Biochemist: What is the target, and where does the binder sit?

Structural biologist: It is a DUF1850 domain-containing protein from Alphaproteobacteria. The binder, a nanobody, sits on strands rich in tryptophan and other hydrophobic residues, and on neighbouring loops. Nothing here is measured: structures and effects on binding are all predictions.

Biochemist: The target sequence is MSGLCAVTAAGLLLLAPDTGFHLAWTHSVEKIEWREDWRIDAGQLILEQASVAGSGAGMDPSPEARREGDRWVWRPERKLERLVLALSGYTTDWKLCSESTGCRPLRQMASGDTITLASCD

The starting nanobody is EVQLVESGGGLVKPGGSLRLSCAASGFTIDDYTTAWFRQAPGKEREFVSAIVFHGMIFYADSVKGRFTISRDNAKNSLYLQMNSLRAEDTAVYYCAAGRQTGFFGDYDYWGQGTLVTVSS

A model of the two together, with the target as the first chain:
């Protein structure tokens, strides 16, 4: 059974048993919310959709994005075996969200300045 | 070793065009969020444009419609085509790369910068 794991020095650590999850962060001052909707299939992480809400930063997405509700949405069709996320600096903390687990800050699951996500397979 | 090397800056009259290049070595550019920043004398460094690692492109409002960011994965290079240049575009332009999503995260690698002067 596939699920989402963190790759650590001690091996794979289960983060969520679901085959779908999303990653999100917010920039509280600029009121920007960034979201990536991911799926696990055949041992790979598949980025199904990315979206952004808010307009306080004075930055617009390119024309490929479409307006859906209060968000700009696009579908990058990106497949990865591993996703490395930086957790350092002034970046708003990443949240990992799934149906089974709800939303949790990724920084609390990492011991360093990065976290590596992969299928548990 | 990771390196980012900008080129293509120079002196240009208002309304003119320049194309900046950023050659990357030590990593595969399409695995990274890559961006241009600029810093005018006496001002803070500001965001210009980015290609996030999954391909979506963002522009600062001040350059949208005039500047075009692009990437050539075969040449491992990032570009900025600057058209309809104005005096307020005068700055040192920096190439940056980071292994995270979004254009407001930290960037791990920075180039040395290339000077663009727009003056009549």
């Amino acid at each position: 059974m596939s699920g989402l794991c963190a790759v650590t020095a001690a091996g794979l650590l289960l983060l969520a048993p679901d085959t779908g999850f999303h990653l999100a962060w917010t920039h509280s001052v600029e009121k920007i919310e960034w979201r990536e909707d991911w799926r696990i299939d055949a041992g790979q992480l598949i980025l199904e959709q990315a979206s952004v809400a808010g307009s306080g930063a004075g930055m617009d997405p390119s024309p490929e994005a479409r307006r859906e509700g209060d968000r700009w949405v696009w579908r990058p069709e990106r497949k990865l075996e591993r996703l490395v996320l930086a957790l350092s600096g002034y970046t708003t903390d990443w949240k990992l969200c799934s149906e089974s687990t709800g939303c949790r800050p990724l920084r609390q699951m990492a011991s360093g300045d990065t976290i590596t996500l992969a299928s548990c397979d | 070793e990771v390196q980012l090397v900008e080129s293509g800056g120079g002196l240009v009259k208002p309304g003119g065009s320049l194309r900046l290049s950023c050659a990357a070595s030590g990593f595969t550019i399409d695995d990274y969020t890559t961006a241009w920043f600029r810093q005018a004398p006496g001002k803070e460094r500001e965001f210009v444009s980015a290609i996030v690692f999954h391909g979506m492109i963002f522009y600062a409002d001040s350059v949208k419609g005039r500047f075009t960011i692009s990437r050539d994965n075969a040449k491992n290079s990032l570009y900025l085509q600057m058209n309809s240049l104005r005096a307020e575009d005068t700055a040192v332009y920096y190439c940056a790369a980071g292994r995270q999503t979004g254009f407001f995260g930290d960037y791990d690698y920075w180039g040395q910068g290339t000077l663009v002067t727009v003056s009549s």

Numbering is sequential along each chain, with no antibody scheme. Trial 1 makes F104W/D106Y in CDR3. What happens?

Structural biologist: Phe104 lies against target Trp25, His27 and Ile32, while Asp106 hydrogen-bonds to target Tyr90 and Thr91. The variant scores below the start, which remains the incumbent, our running best. No reliable pose emerges; the larger rings may crowd the site.

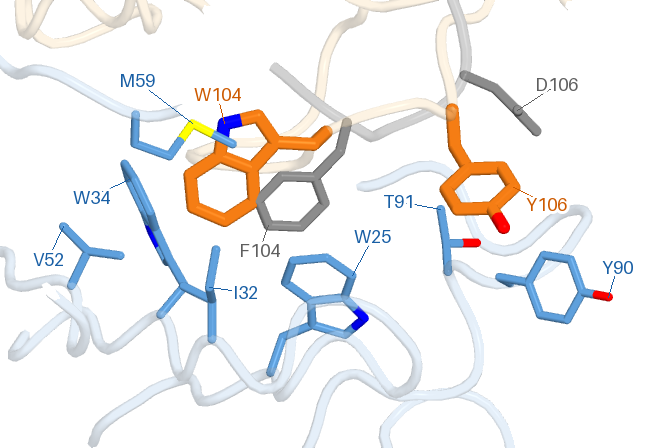
F104W/D106Y, with old side chains gray, new ones orange and target residues, including Trp25, Ile32 and Tyr90, blue. Here and below, any dashes link polar atoms that lie close in one sampled model; only those that persist from model to model count as bonds in the text.

Biochemist: What about R99E/T101V/F104I in trial 2?

Structural biologist: In CDR3, Arg99 touches target Val84, Thr101 hydrogen-bonds to target Glu36, and Phe104 covers the patch around target Trp25. This scores below the incumbent and cannot be placed with confidence. Valine lacks threonine's hydroxyl, a possible cost, though the charge reversal or lost ring could also matter.

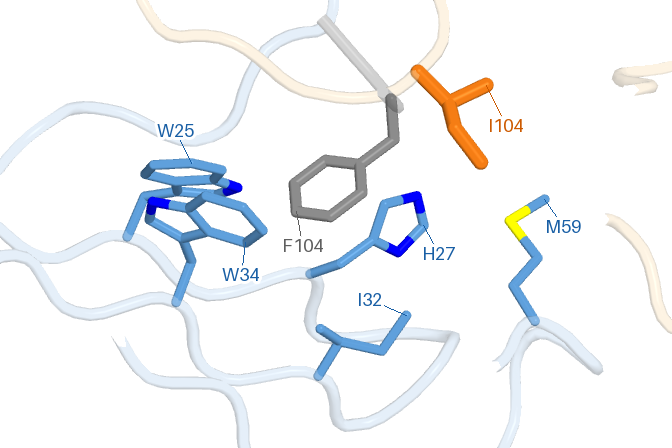
F104I laid onto the earlier pose, near target Trp25, His27 and Ile32.

Biochemist: Trial 3 swaps a charge and a ring: R99F/F104R.

Structural biologist: Arg99 again starts beside target Val84, and Phe104 beside target Trp25, His27 and Ile32. The swap scores below the incumbent. Its pose is uncertain, but arginine may be too polar for that largely hydrophobic patch.

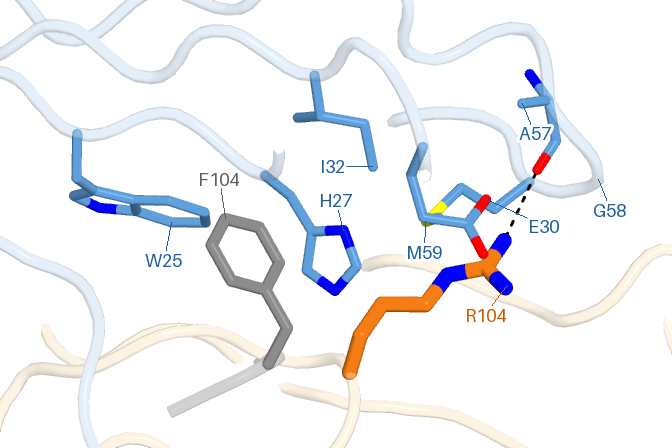
F104R with target Trp25, His27, Glu30 and Ile32.

Biochemist: How does M56L/F58L, in CDR2, fare in trial 4?

Structural biologist: Both residues rest on target Pro61 and Trp74; Met56 also meets target Ser62, and Phe58 target Trp34. The leucine pair scores below the incumbent, without a dependable pose. Leucine is still hydrophobic, so shape and reach may count here.

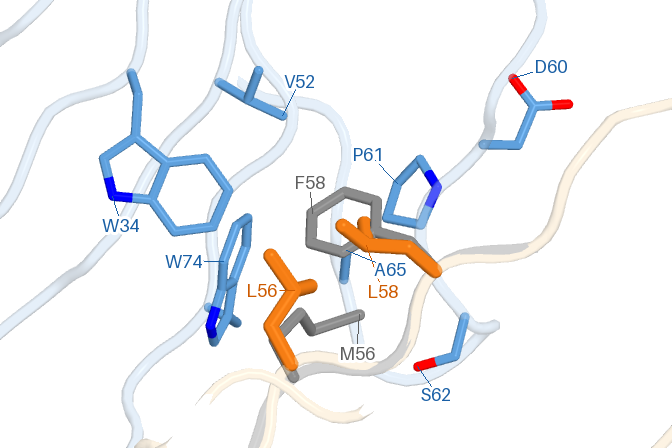
M56L/F58L laid onto the earlier pose, near target Trp34, Pro61 and Trp74.

Biochemist: And trial 5, F53V/F58L?

Structural biologist: CDR2's Phe53 touches target Leu83 and hydrogen-bonds through its backbone to target Arg78. Phe58 sits among target Trp34, Pro61 and Trp74. The result scores below the incumbent, and its contacts are unresolved. Smaller side chains probably cover these surfaces less well.

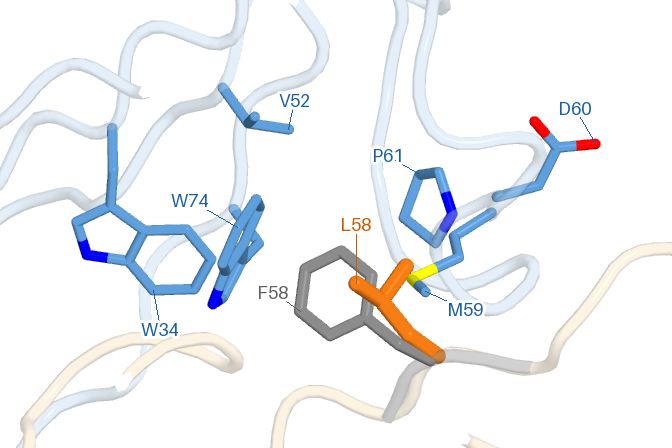
F58L laid onto the earlier pose, beside target Trp34, Pro61 and Trp74.

Biochemist: Trial 6 makes T101H/F104Y.

Structural biologist: Thr101 contacts target Glu36 and Trp94, and Phe104 target Trp25, His27 and Ile32. This pair scores above the incumbent and is carried forward. His101 keeps the hydrogen bond to target Glu36 and also reaches target Leu83 and Leu85. Tyr104 trades target Ile32 for Tyr90 and hydrogen-bonds to target His27 and Glu30. Either edit could explain the gain, which comes despite binder Tyr59 and Asp61 losing their backbone hydrogen bonds to the target.

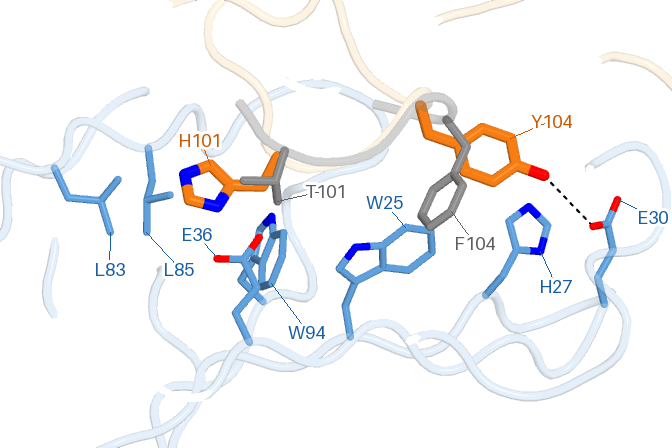
T101H/F104Y with target His27, Glu30, Glu36, Leu85 and Trp94.

Biochemist: What does M56W/Q100N/D106N do in trial 7?

Structural biologist: Met56 now lies against target Val52, Pro61 and Trp74. In CDR3, Gln100 only grazes target Thr91, and Asp106 target Ser88 and Gly89. The variant scores below the incumbent, with no trustworthy pose. Tryptophan may be too bulky at 56, though that edit is not isolated.

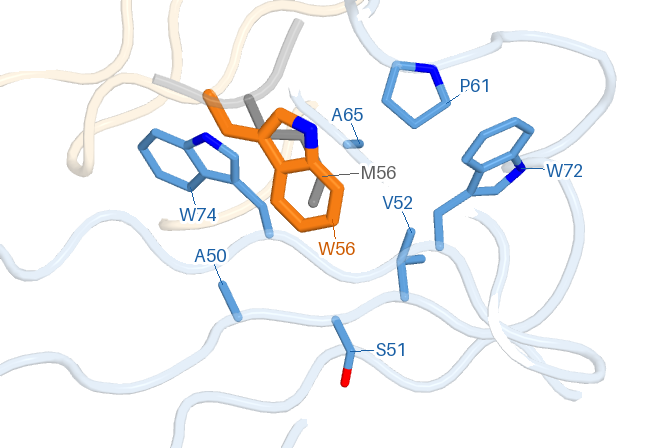
M56W with target Val52, Pro61 and Trp74.

Biochemist: And H54D/Y104I in trial 8?

Structural biologist: CDR2's His54 hydrogen-bonds to target Glu36 amid target Trp34, Leu47, Ala50, Trp74 and Pro76. Tyr104 bonds to target His27 and Glu30. Scoring above the incumbent, this design replaces it. Asp54 hydrogen-bonds to target Trp74, Ile104 touches target His27 and Ile32, and binder Tyr59 and Asp61 recover their backbone bonds. That recovery may offset the lost polar contacts and the like charges of Asp54 and target Glu36, but the contacts do not clearly explain the gain.

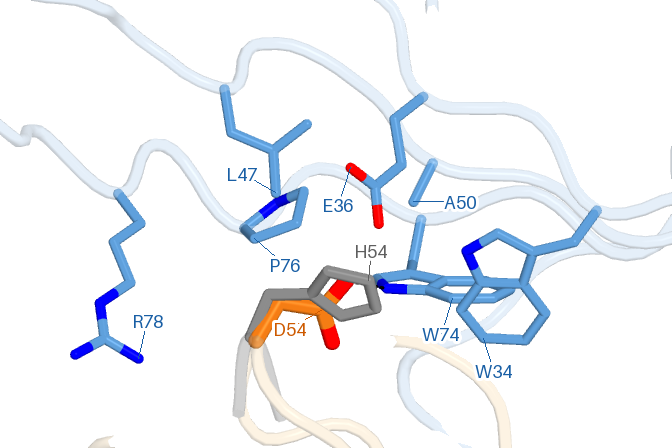
H54D with target Glu36, Leu47, Trp74 and Pro76.

Biochemist: Trial 9 combines Y59G/F103P/I104F.

Structural biologist: CDR2's Tyr59 pairs backbone to backbone with target Asp60. In CDR3, Phe103 touches target Met59, and Ile104 target His27 and Ile32. The combination scores far above the incumbent, and all three edits are kept. Gly59 preserves the pairing, which needs no side chain, although binder Asp61 loses target Gly58. Pro103 meets target Trp34 and Met59, and the restored Phe104 nestles among target Trp25, Ile32, Trp34, Val52, Gly56 and Met59. Proline restricts the backbone, so it may shape the loop to seat that ring more deeply than at the start.

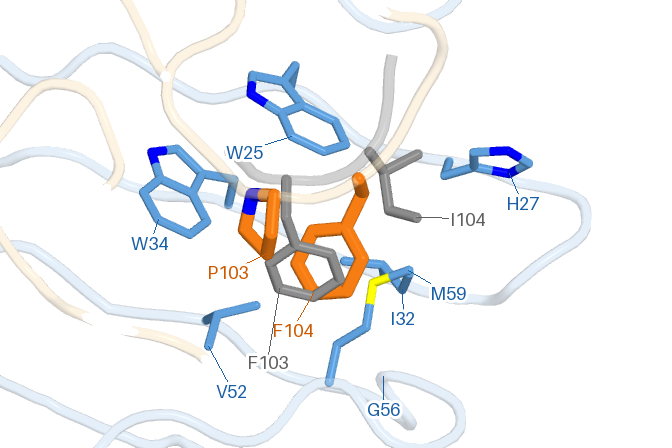
F103P/I104F with target Trp25, Ile32, Trp34, Val52 and Met59.

Biochemist: What about F53L/F58G in trial 10?

Structural biologist: Phe53 now rests on target Arg78, Leu80 and Leu83, and Phe58 on target Trp34, Asp60, Pro61 and Trp74. The pair scores far below the incumbent and has no reliable placement. Glycine would probably leave a gap beside the tryptophans and loosen the backbone.

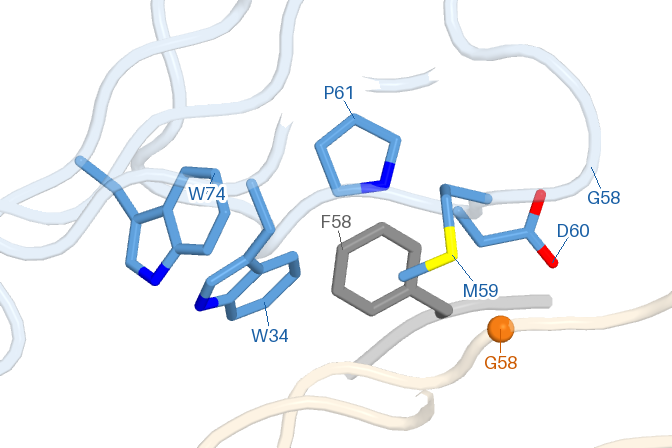
F58G with target Trp34, Asp60, Pro61 and Trp74.

Biochemist: Trial 11 puts F53W/F58I at the same positions.

Structural biologist: That replaces the rings beside target Leu83 and Trp34, respectively. It scores far below the incumbent, with the pose unsettled. Both newcomers are hydrophobic, which suggests that hydrophobicity without the matching shape is insufficient.

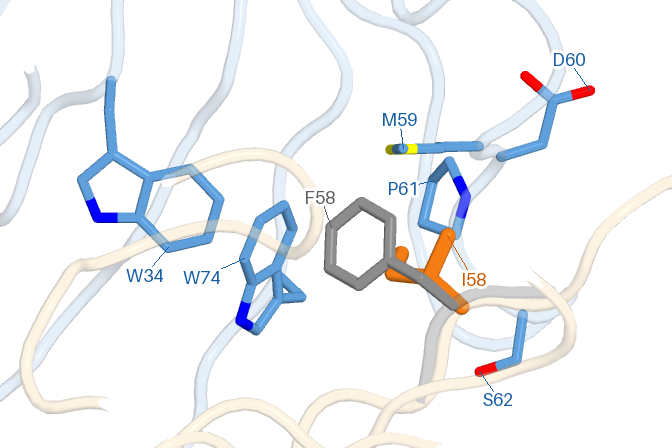
F58I laid onto the earlier pose, near target Trp34, Pro61 and Trp74.

Biochemist: How about trial 12, F58H/P103V/F104K?

Structural biologist: All three original residues touch target Trp34, and Pro103 and Phe104 share target Met59. This variant scores far below the incumbent. No convincing pose is found, but burying lysine's charge would probably be costly, and the other edits add polarity at 58 and remove proline's constraint.

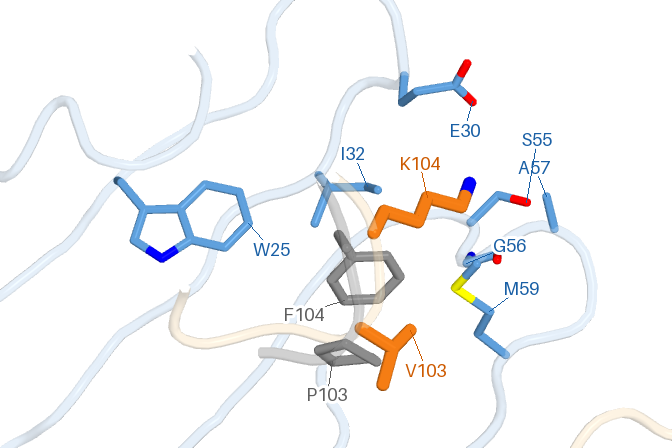
P103V/F104K laid onto the earlier pose, near target Trp25, Ile32 and Met59.

Biochemist: Trial 13 is M56L/F58N/G105T.

Structural biologist: Met56 contacts target Pro61, Glu64, Ala65 and Trp74, sharing the proline and tryptophan with Phe58. CDR3's Gly105 just brushes target Thr91. Together the edits score far below the incumbent, leaving the arrangement uncertain. Small, polar asparagine may replace the ring poorly, and threonine could strain the loop.

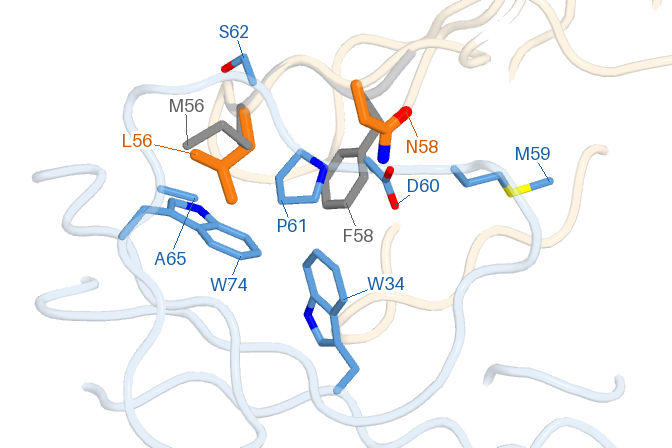
M56L/F58N laid onto the earlier pose, near target Pro61, Ala65 and Trp74.

Biochemist: What happens with F58M/H101V in trial 14?

Structural biologist: Phe58 lies on target Trp34, Asp60, Pro61 and Trp74. His101 hydrogen-bonds to target Glu36 and touches target Trp34, Leu85 and Trp94. The design scores far below the incumbent, and the nanobody shifts. Met58 meets target Trp34 and Met59, Val101 moves to target Trp38 and Leu47, and CDR1's Asp30 and Asp31 lose their salt bridges to target Arg78. One or both replaced residues may therefore hold the binder in register.

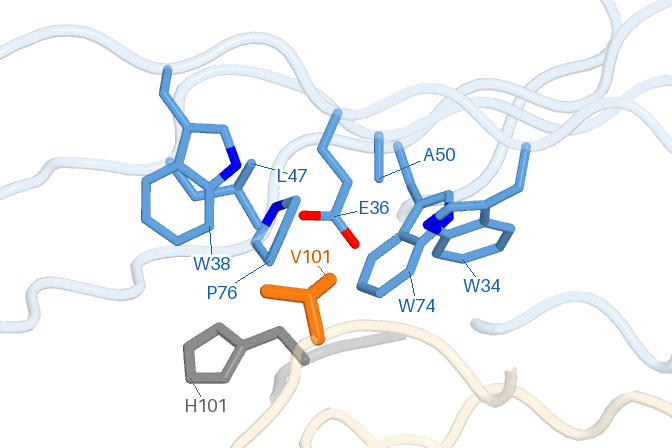
H101V, with the old binder laid onto the new pose, near target Glu36, Trp38 and Leu47.

Biochemist: And F58L/H101Q/F104Y in trial 15?

Structural biologist: The three original rings gather around target Trp34, with His101 bonded to target Glu36. This set scores far below the incumbent and yields no firm pose. Tyr104 was part of an earlier gain, so the other edits may be responsible, or its hydroxyl may suit the present hydrophobic surroundings less well.

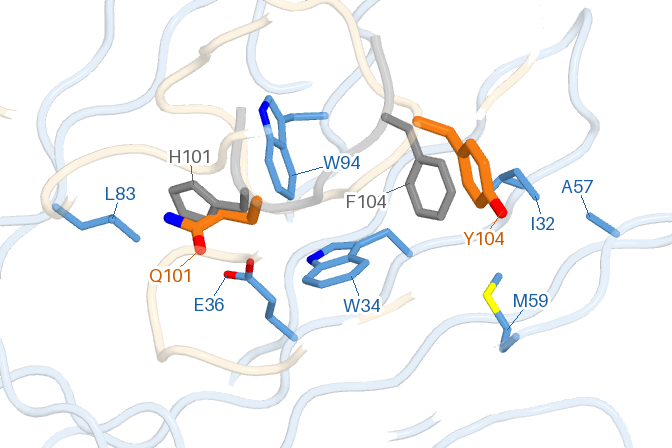
H101Q/F104Y with target Ile32, Trp34, Glu36 and Trp94.

Biochemist: Trial 16 makes V52Q/F58K in CDR2.

Structural biologist: The binder's Val52 only skims target Trp34, whereas Phe58 rests against it and target Asp60, Pro61 and Trp74. The outcome is a score far below the incumbent's, with no dependable contacts to read. Any attraction between lysine and target Asp60 seems insufficient to compensate for the changes.

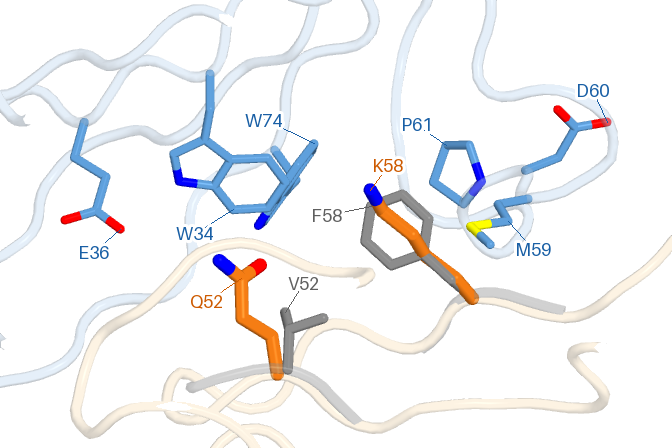
V52Q/F58K laid onto the earlier pose, near target Trp34, Asp60 and Trp74.

Biochemist: What about M56F/F58L/G59W in trial 17?

Structural biologist: Met56 and Phe58 share target Pro61 and Trp74, while Gly59 pairs with the backbone of target Asp60. The variant scores far below the incumbent and cannot be positioned reliably. Nearby rings apparently do not substitute for one at 58, and may add crowding.

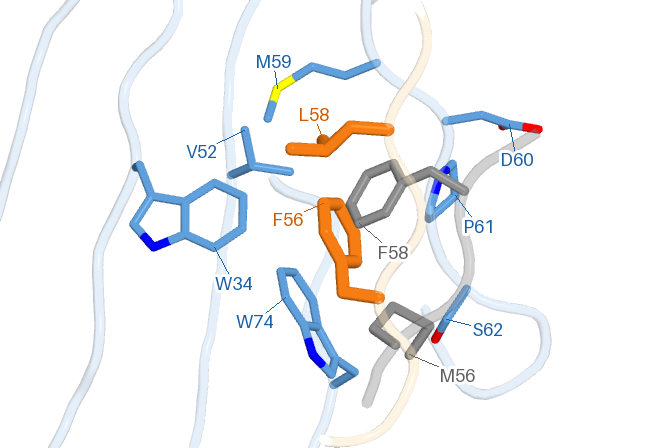
M56F/F58L with target Trp34, Pro61 and Trp74.

Biochemist: Which design is best overall?

Structural biologist: The one from trial 9, carrying H54D/Y59G/T101H/F103P, with phenylalanine back at 104. It scores far above the start, and its interface is confidently predicted.

Its sequence is EVQLVESGGGLVKPGGSLRLSCAASGFTIDDYTTAWFRQAPGKEREFVSAIVFDGMIFGADSVKGRFTISRDNAKNSLYLQMNSLRAEDTAVYYCAAGRQHGPFGDYDYWGQGTLVTVSS

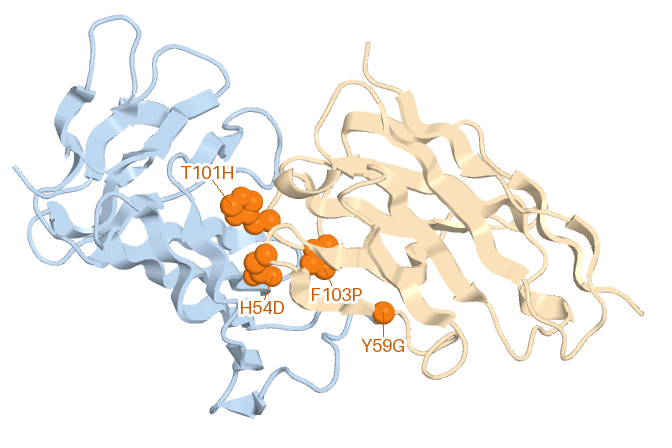
The final complex, with the target pale blue, the binder pale orange and side chains that differ from the start as orange spheres.

Biochemist: So what does this target want from a binder?

Structural biologist: The predictions favor close-fitting rings around target Trp34. In CDR3, that means Phe104 in the hydrophobic patch, proline beside it at 103, and His101, which combines packing with a hydrogen bond to target Glu36. In CDR2, they favor Phe58 and flexible Met56 against target Pro61 and Trp74, with Phe53 on target Leu80 and Leu83. Polar contacts complete the modelled interface: binder Asp54 bonds to target Trp74, the backbones of binder Ile57 and Gly59 pair with target Ser62 and Asp60, and the CDR1 aspartates meet target Arg78.

They disfavor a positive charge at 104, valine at 101 and, most consistently, replacing Phe58, since every variant lacking it scores below its incumbent. Isoleucine and tyrosine at 104 appear in both gains and losses. Because the edits always come in groups, these are predicted preferences of combinations, and no single residue's contribution is established.